The starting design was a nanobody directed at a bacterial DUF771 domain-containing protein.

Target sequence: MSQTIEINTPLQILIPSHLKVVEIEEYESLKKKDLMGKTWTMENLKDQLKTTDEDWIKEKILYPNRDILDVRNGGFVRYSKGKGNPWKFNALEMAKYLQDNWADIMSD

Starting nanobody: QVQLVESGGGLVQAGGSLRLSCTASGYISKIKSMAWYRQAPGKERELVAAIIGPRYKMYADSVKGRFTISRDNTKNTVSLQMDSLKPEDTAVYYCNAYIRARGSSGDEYFWGQGTQVTVSS

Predicted structure:
Amino acid sequence: MSQTIEINTPLQILIPSHLKVVEIEEYESLKKKDLMGKTWTMENLKDQLKTTDEDWIKEKILYPNRDILDVRNGGFVRYSKGKGNPWKFNALEMAKYLQDNWADIMSD
Amino acid sequence: QVQLVESGGGLVQAGGSLRLSCTASGYISKIKSMAWYRQAPGKERELVAAIIGPRYKMYADSVKGRFTISRDNTKNTVSLQMDSLKPEDTAVYYCNAYIRARGSSGDEYFWGQGTQVTVSS
């Protein structure tokens, strides 16, 4: 059971000049717009995951479920075919995928 | 030792609905994804819908807005609710899953036997 303390005087809360208060729906919309239409490369994905281990990314994220993730089947990953055919990812969908599957990706 | 069993297929008139179900059984450590594919006579098998992990869902363009995939992790079951069915949806529907079997060092794809869906005009 929580307790409350009643404050009978006006309160002022200082918002530092480098911060803004926004509605949560506006915040979520801005996050989606930041990624909308953007393409990530392998370097972007490494940066998002804070790793330089490309083989780990391939084994944990890209090769599992390849048939589903492939853009040819409606997915969001353009699989590399070697030199001149780099990896490309739909940024918004990859970000959603990483968020939804973070625990599975990080487990052994 | 892992088996996928589909159910829920049948004959339905255009505009009608069906709900497919697929249950994975056997020595299962983890189900990483479940999906529905379909194959019409004379055509290649195609992905219809998939769920990867707990919530990430994908649909073929031809079924978006009409089909809904859902997963019940407590029963190792995936379902495909098919609404506003069209004659073009007539096919054998296959359940597919990417599974870590108990005692296995790796993950494998497993397939069900398929269930016929026929949509009459």

Residues are numbered sequentially along each chain, not by an antibody scheme. All structures and all shifts in binding described here were computed, and none was checked by measurement.

The nanobody sat against a largely helical surface, mainly through CDR2. Its Ile52 lay against the target's Asn65, Ile68, Leu69 and Tyr97, while Ala50, Met58 and framework Leu47 also met target Ile68. Binder Tyr56 rested on the target's Phe76, Lys96, Tyr97 and Asp100 and hydrogen-bonded to Glu93. Binder Arg55 and Lys30 formed salt bridges with target Asp100 and Asp104, respectively. CDR1 Ser33 hydrogen-bonded to target Asn65, and CDR3 Tyr98 lay against target Pro64 and Asn65.

This design was the first reference. Each candidate was made from, and compared with, the reference of the time.

## Candidate 1

Ile52→Phe/Gly53→Ala, both in CDR2, was predicted to bind far worse. Ile52 had nestled among the target's Asn65, Ile68, Leu69 and Tyr97, while Gly53 only grazed target Asn101. The candidate had no reliable bound arrangement. Extra bulk may have crowded this spot, though the changes cannot be judged separately.

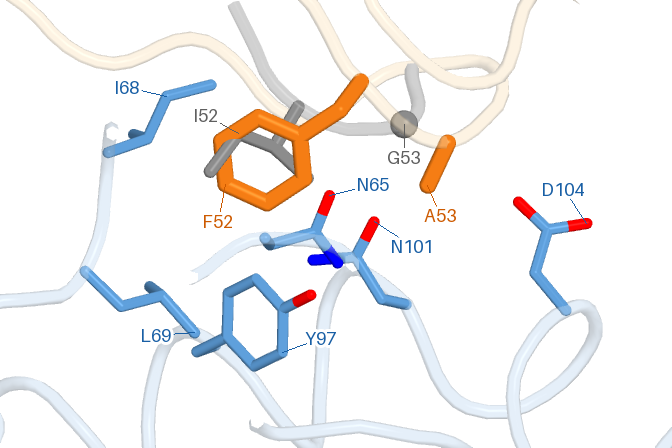
Ile52→Phe/Gly53→Ala near target Asn65, Ile68, Leu69, Tyr97 and Asn101, with old side chains gray, new ones orange and target residues blue. The close-ups each come from a single predicted structure, whose polar contacts are dashed; the description keeps to bonds found in a majority of the models.

## Candidate 2

The CDR1 pair Lys32→Arg/Ser33→Glu was predicted to diminish binding sharply. Lys32 had held no lasting contact, whereas Ser33 had hydrogen-bonded to target Asn65. No dependable complex emerged. A longer, negative side chain at 33 may be unwelcome beside this acidic surface, but it was not tested alone.

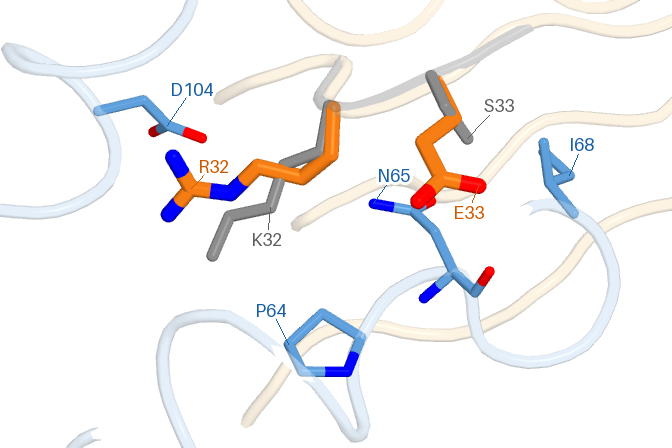
Lys32→Arg/Ser33→Glu overlaid on the reference pose, with target Pro64, Asn65, Ile68 and Asp104.

## Candidate 3

With Lys32→Tyr, predicted binding was essentially unchanged. The lysine had lacked a regular partner, and the tyrosine merely brushed target Asn65. The position apparently had room for a ring but little use for one.

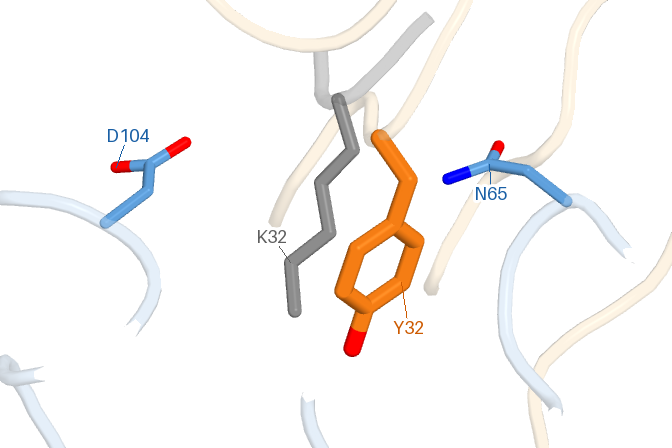
Lys32→Tyr with target Asn65 and Asp104.

## Candidate 4

Tyr56→Leu/Tyr98→Arg was predicted to bind worse. Tyr56 had covered the target's Phe76, Lys96, Tyr97 and Asp100 and bonded to Glu93, while Tyr98 had leaned on target Pro64 and Asn65. With both rings gone, the model could not place the nanobody with confidence, and either change might have been responsible.

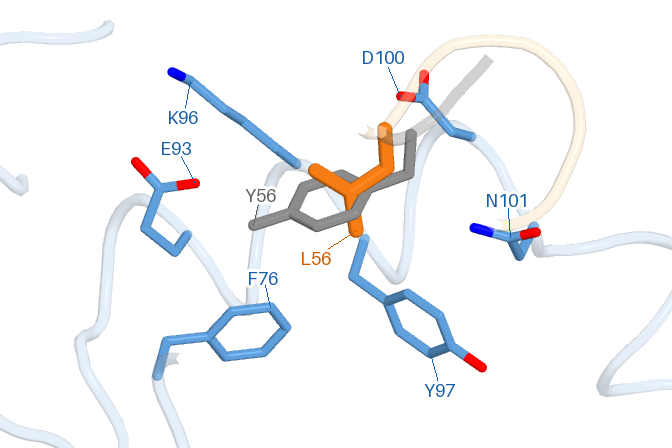
Tyr56→Leu with target Phe76, Glu93, Lys96, Tyr97 and Asp100.

## Candidate 5

Tyr98→Arg alone was predicted to boost binding, and this became the reference. The arginine kept the tyrosine's contact with target Pro64 and formed a hydrogen bond to Asn65. Binder Ser33 lost its own bond to that asparagine, while binder Tyr109 gained one to the Pro64 backbone. Arginine probably suits this spot because its stem can pack while its tip donates hydrogen bonds. The result also pointed to Leu56 as the liability in candidate 4.

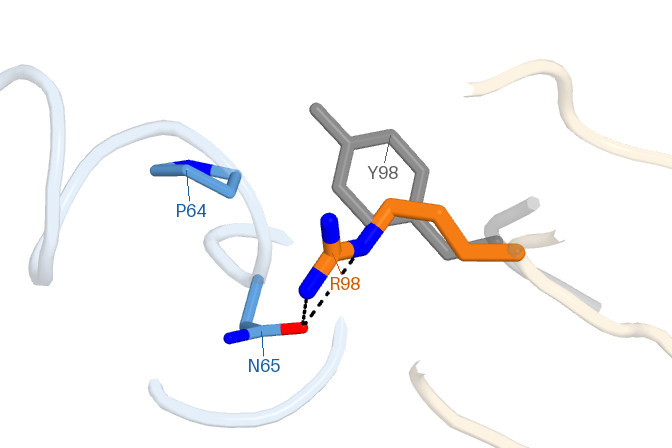
Tyr98→Arg with target Pro64 and Asn65.

## Candidate 6

Tyr56→Phe/Gly106→Thr left predicted binding about level. Phenylalanine stayed against the target's Phe76, Lys96 and Tyr97 but could not hydrogen-bond to Glu93. CDR3 position 106 had no regular contact either way, and binder Lys30 lost its salt bridge to target Asp104. The ring at 56 seemed to matter more than the hydroxyl.

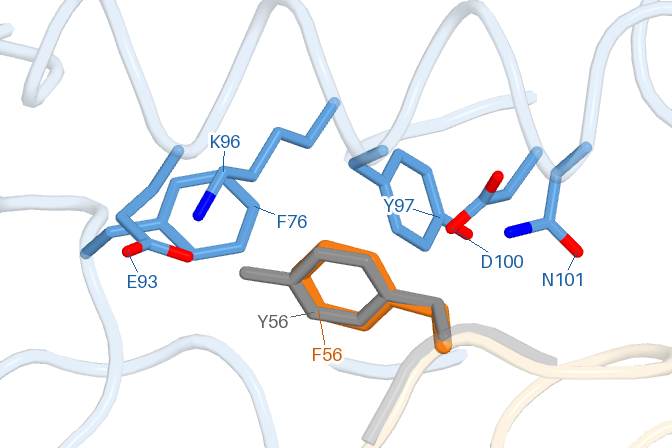
Tyr56→Phe with target Phe76, Glu93, Lys96 and Tyr97.

## Candidate 7

Tyr56→Phe/Tyr109→Lys was predicted to bind better and became the reference. Phe56 again gave up the bond to target Glu93, and lay against Phe76, Lys96, Tyr97 and Asp100. In CDR3, Lys109 traded the tyrosine's bond to the target's Pro64 backbone for a salt bridge with Asp67. Binder Tyr37 also gained a hydrogen bond to target Asp67, and binder Arg98 one to the Pro64 backbone. Given candidate 6, the new charge pair is the likelier source of the gain, although Lys109 was never tried alone.

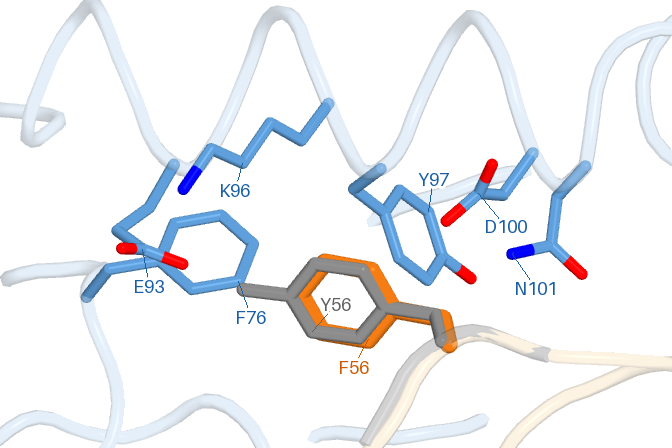
Tyr56→Phe with target Phe76, Glu93, Lys96, Tyr97 and Asp100.

## Candidate 8

A large drop in binding was predicted for Ala50→Leu/Met58→Lys. Both CDR2 residues had touched target Ile68, with Met58 also reaching Gly75 and Phe76. The candidate found no convincing placement. Leucine may have overfilled the space, or lysine may have brought charge onto a nonpolar patch.

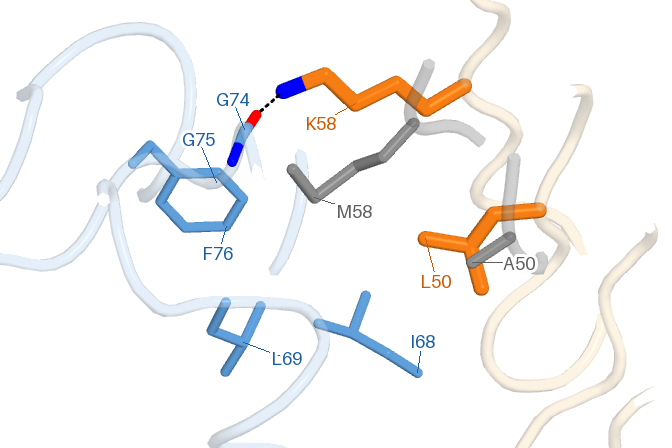
Ala50→Leu/Met58→Lys with target Ile68, Leu69, Gly75 and Phe76.

## Candidate 9

Ala50→Leu/Phe56→Leu was predicted to bind much worse. Ala50 had sat against target Ile68, and Phe56 against the target's Phe76, Lys96, Tyr97 and Asp100. The resulting complex was too uncertain to assign new contacts. Both leucines had appeared in earlier setbacks, consistent with a need for a small residue at 50, a flat ring at 56, or both.

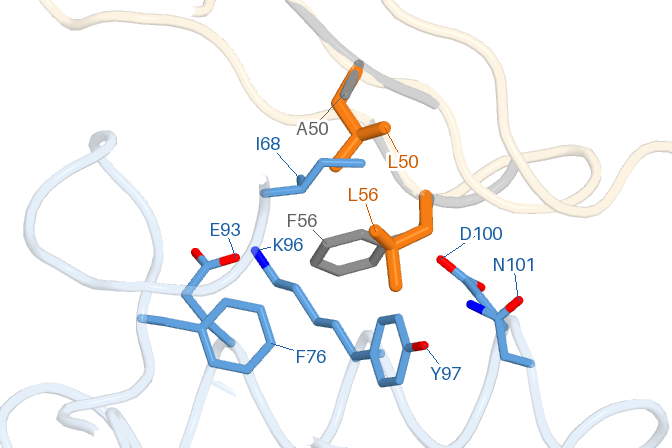
Ala50→Leu/Phe56→Leu overlaid on the reference pose, with target Ile68, Phe76, Lys96, Tyr97 and Asp100.

## Candidate 10

Gly53→Arg/Pro54→Arg was predicted to diminish binding greatly. The original residues had only skimmed target Asn101 and, for Pro54, Asp100. Arg53 formed a salt bridge with target Asp104, but Arg54 found no partner. Binder Lys30 lost its bridge to that same aspartate, and binder Tyr37 its bond to target Asp67. One charge pair thus replaced another, perhaps at the cost of a CDR2 turn shaped by glycine and proline.

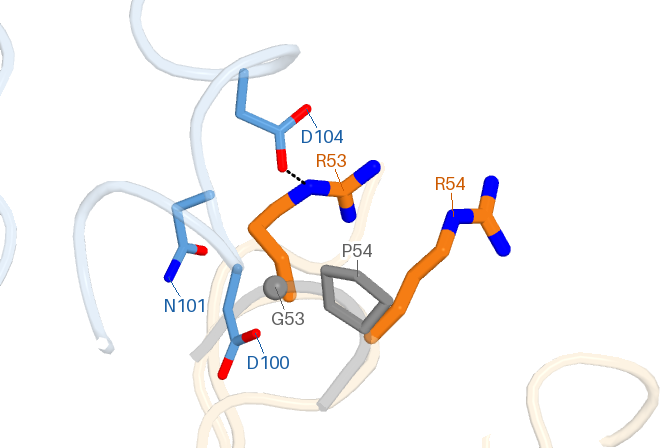
Gly53→Arg/Pro54→Arg with target Asp100, Asn101 and Asp104.

## Candidate 11

Ala101→Leu made no appreciable difference to predicted binding. Neither side chain at this CDR3 position engaged the target consistently, so the added nonpolar surface presumably had nothing to cover.

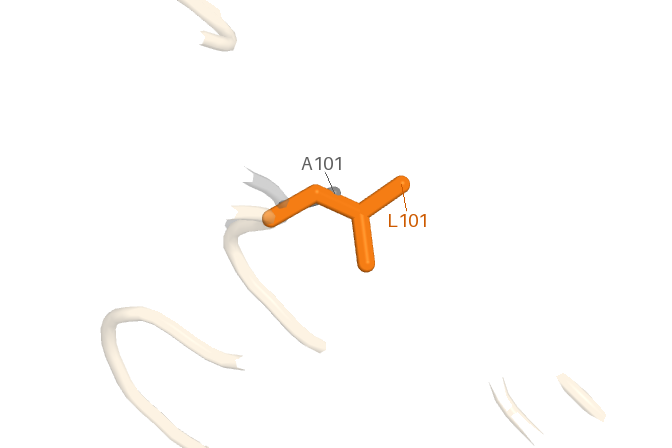
Ala101→Leu, with no target residue close enough to draw.

## Candidate 12

Predicted binding also held steady with Asp107→Thr. This CDR3 residue had no lasting target contact before or after. Removing a negative charge away from the interface apparently offered little, even against an acidic site.

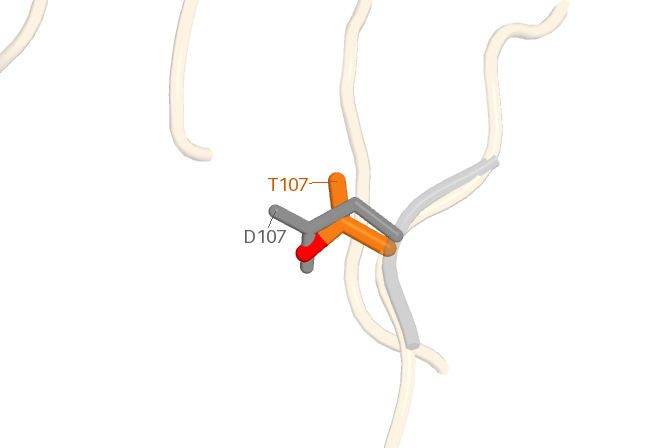
Asp107→Thr, with no target residue near enough to show.

## Candidate 13

Met58→Val/Ser105→Gly was predicted to boost binding and was carried forward as the reference. Valine kept the contact with target Ile68 but gave up methionine's reach to Gly75 and Phe76. Binder Leu47 now met target Asn73, while binder Tyr37 lost its bond to target Asp67. CDR3 position 105 remained without a regular partner. A compact valine may have let the surfaces settle together, or glycine may have eased the loop; the contacts do not decide between them.

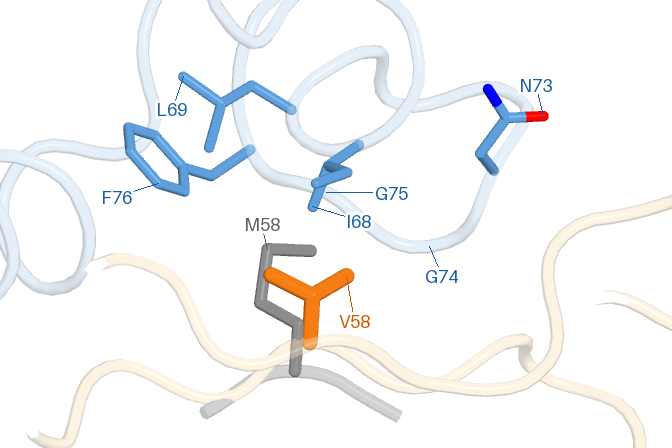
Met58→Val with target Ile68, Asn73, Gly75 and Phe76.

## Candidate 14

Lys30→Asn/Arg55→Lys was predicted to bind about as well as the reference. Lys55 preserved the arginine's packing and salt bridge with target Asp100. Asn30 lost the bridge to target Asp104 and only just reached that residue, suggesting that this CDR1 charge pair was dispensable.

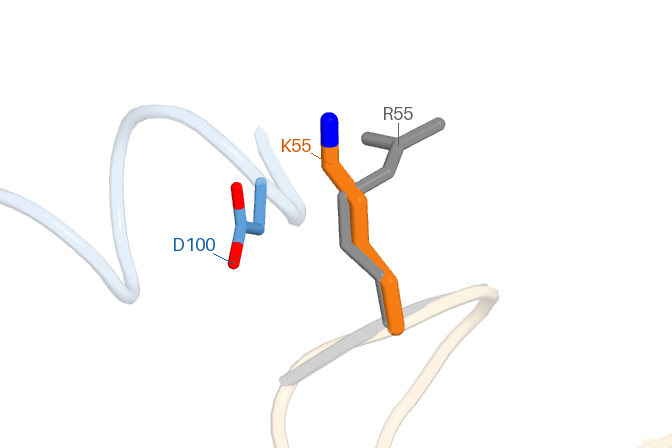
Arg55→Lys with target Asp100.

## Candidate 15

For Pro54→Lys/Arg55→Lys, the prediction was again little change in binding. Lys55 still bridged to target Asp100, while Lys54 lost the proline's faint touch on Asp100 and Asn101. Binder Lys32, which in this reference packed and formed a salt bridge with target Asp104, lost both interactions. Since the proline proved replaceable here, suspicion for candidate 10 shifted toward the loss of Gly53.

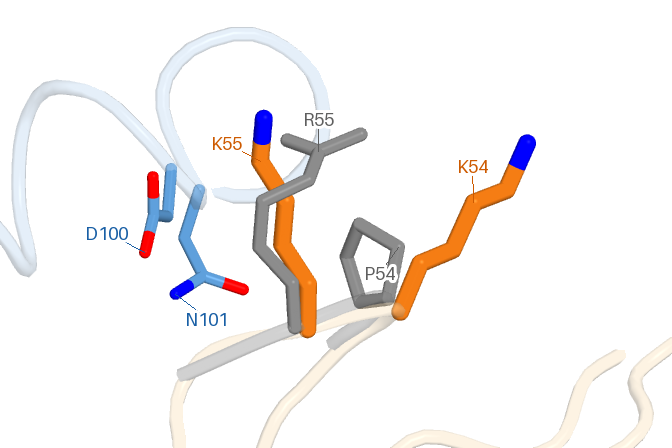
Pro54→Lys/Arg55→Lys with target Asp100 and Asn101.

## Candidate 16

Ser33→Tyr/Arg98→Thr was predicted to bind far worse. Ser33 had lightly touched the target's Asn65 and Ile68, while Arg98 had lain on target Pro64 and bonded to Asn65. No trustworthy binding arrangement remained. Threonine is probably too short to stand in for the arginine, and tyrosine may have crowded position 33.

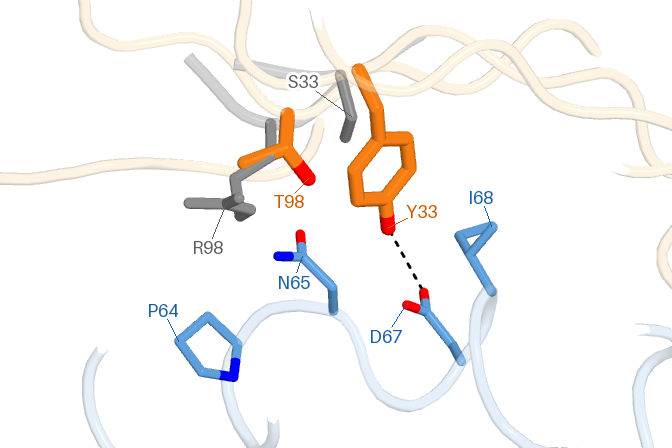
Ser33→Tyr/Arg98→Thr with target Pro64, Asn65, Asp67 and Ile68.

## Candidate 17

Arg55→Lys/Ala101→Leu neither boosted nor diminished predicted binding noticeably. Lys55 still lay against target Asp100, this time without the salt bridge, and Leu101 again had no regular contact. Binder Lys32 also lost its bridge to target Asp104. Individual charge pairs along this edge seemed to carry little weight.

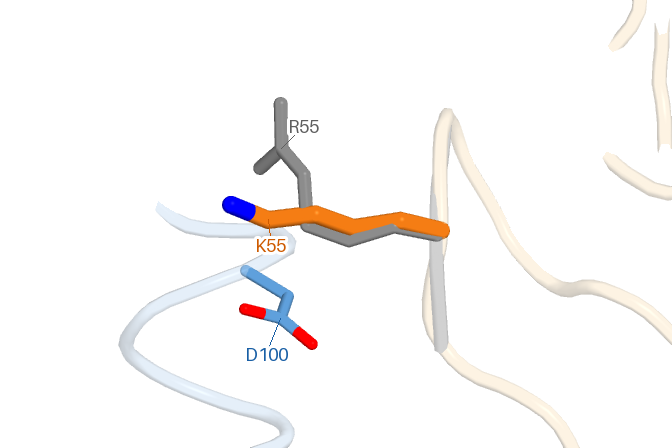
Arg55→Lys beside target Asp100.

## Candidate 18

With Ser33→Val/Arg102→Ser, predicted binding stayed comparable. Valine grazed target Asn65 and Ile68 as serine had, and CDR3 position 102 had no steady partner in either form. Binder Tyr37 and Arg98 gained bonds to target Asp67, and Arg98 also met target Ile68. In exchange, the binder's Lys30, Leu47 and Ile52 lost touch with target Asp104, Asn73 and Asn65, respectively. These shifts may have cancelled out.

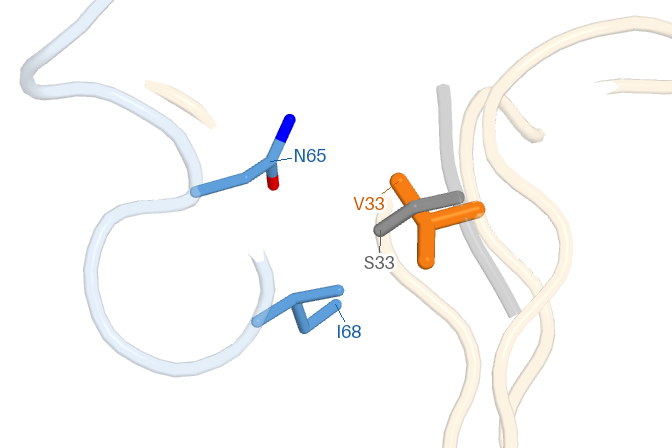
Ser33→Val with target Asn65 and Ile68.

## Candidate 19

Ile52→Thr/Lys109→Asp was predicted to diminish binding severely. Ile52 had filled the space by the target's Asn65, Ile68, Leu69 and Tyr97, and Lys109 had paired with target Asp67. The candidate could not be positioned reliably. A smaller, polar residue in the nonpolar centre and a negative charge facing Asp67 are both plausible causes.

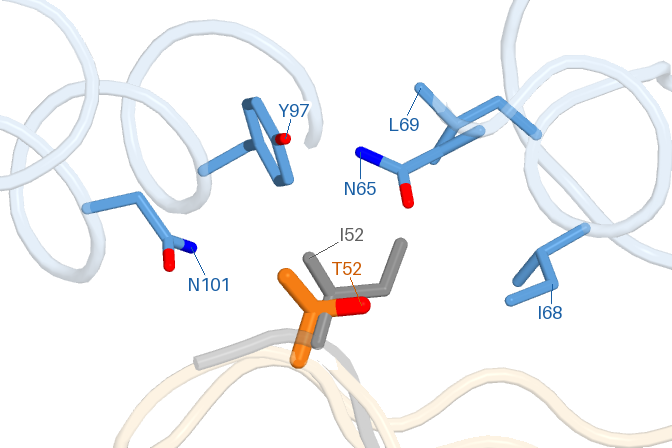
Ile52→Thr overlaid on the reference pose, with target Asn65, Ile68, Leu69 and Tyr97.

## The resulting design

Candidate 13 was the best overall, carrying Tyr56→Phe/Met58→Val/Tyr98→Arg/Ser105→Gly/Tyr109→Lys. It was predicted to bind far better than the starting design, and its interface was modelled with confidence.

Final nanobody: QVQLVESGGGLVQAGGSLRLSCTASGYISKIKSMAWYRQAPGKERELVAAIIGPRFKVYADSVKGRFTISRDNTKNTVSLQMDSLKPEDTAVYYCNARIRARGSGGDEKFWGQGTQVTVSS

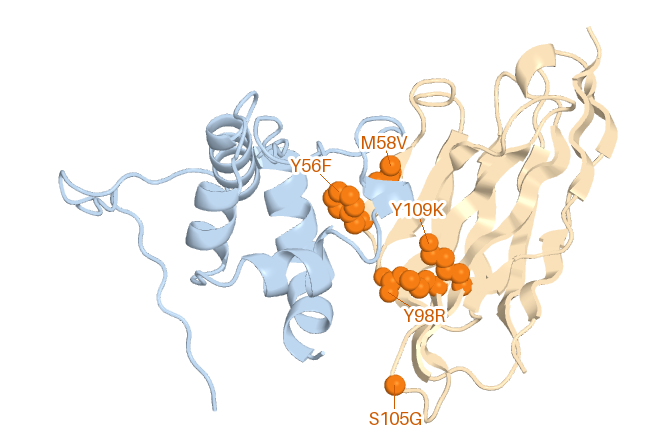
The final complex, with the target pale blue, the nanobody pale orange and side chains that differ from the start as orange spheres.

## What this target wants

The predictions favor a close nonpolar fit around the target's Ile68, Leu69 and Tyr97, supplied by binder Ile52, Ala50, Val58 and Leu47. Binder position 56 appears to need an aromatic ring against target Phe76, Lys96 and Tyr97, with the hydroxyl optional.

Around that centre, they favor long, positive side chains. Binder Arg98, against target Pro64 and Asn65, was the only change shown to improve predicted binding by itself, and binder Lys109 paired with target Asp67. Either arginine or lysine served at 55, facing target Asp100. The bridges from binder Lys30 and Lys32 to target Asp104 looked individually expendable, while that from binder Arg100 to target Asp108 went untested.

The predictions argue against enlarging binder Ala50, replacing Gly53 or Ile52, and putting leucine at 56, lysine at 58, threonine at 98 or aspartate at 109. Position 33 is best kept small and uncharged, as serine or valine. These cautions all rest on paired changes, so blame for any single residue remains an inference. Changes at binder positions 101, 102, 106 and 107, which lacked steady target contact, brought no evident gain.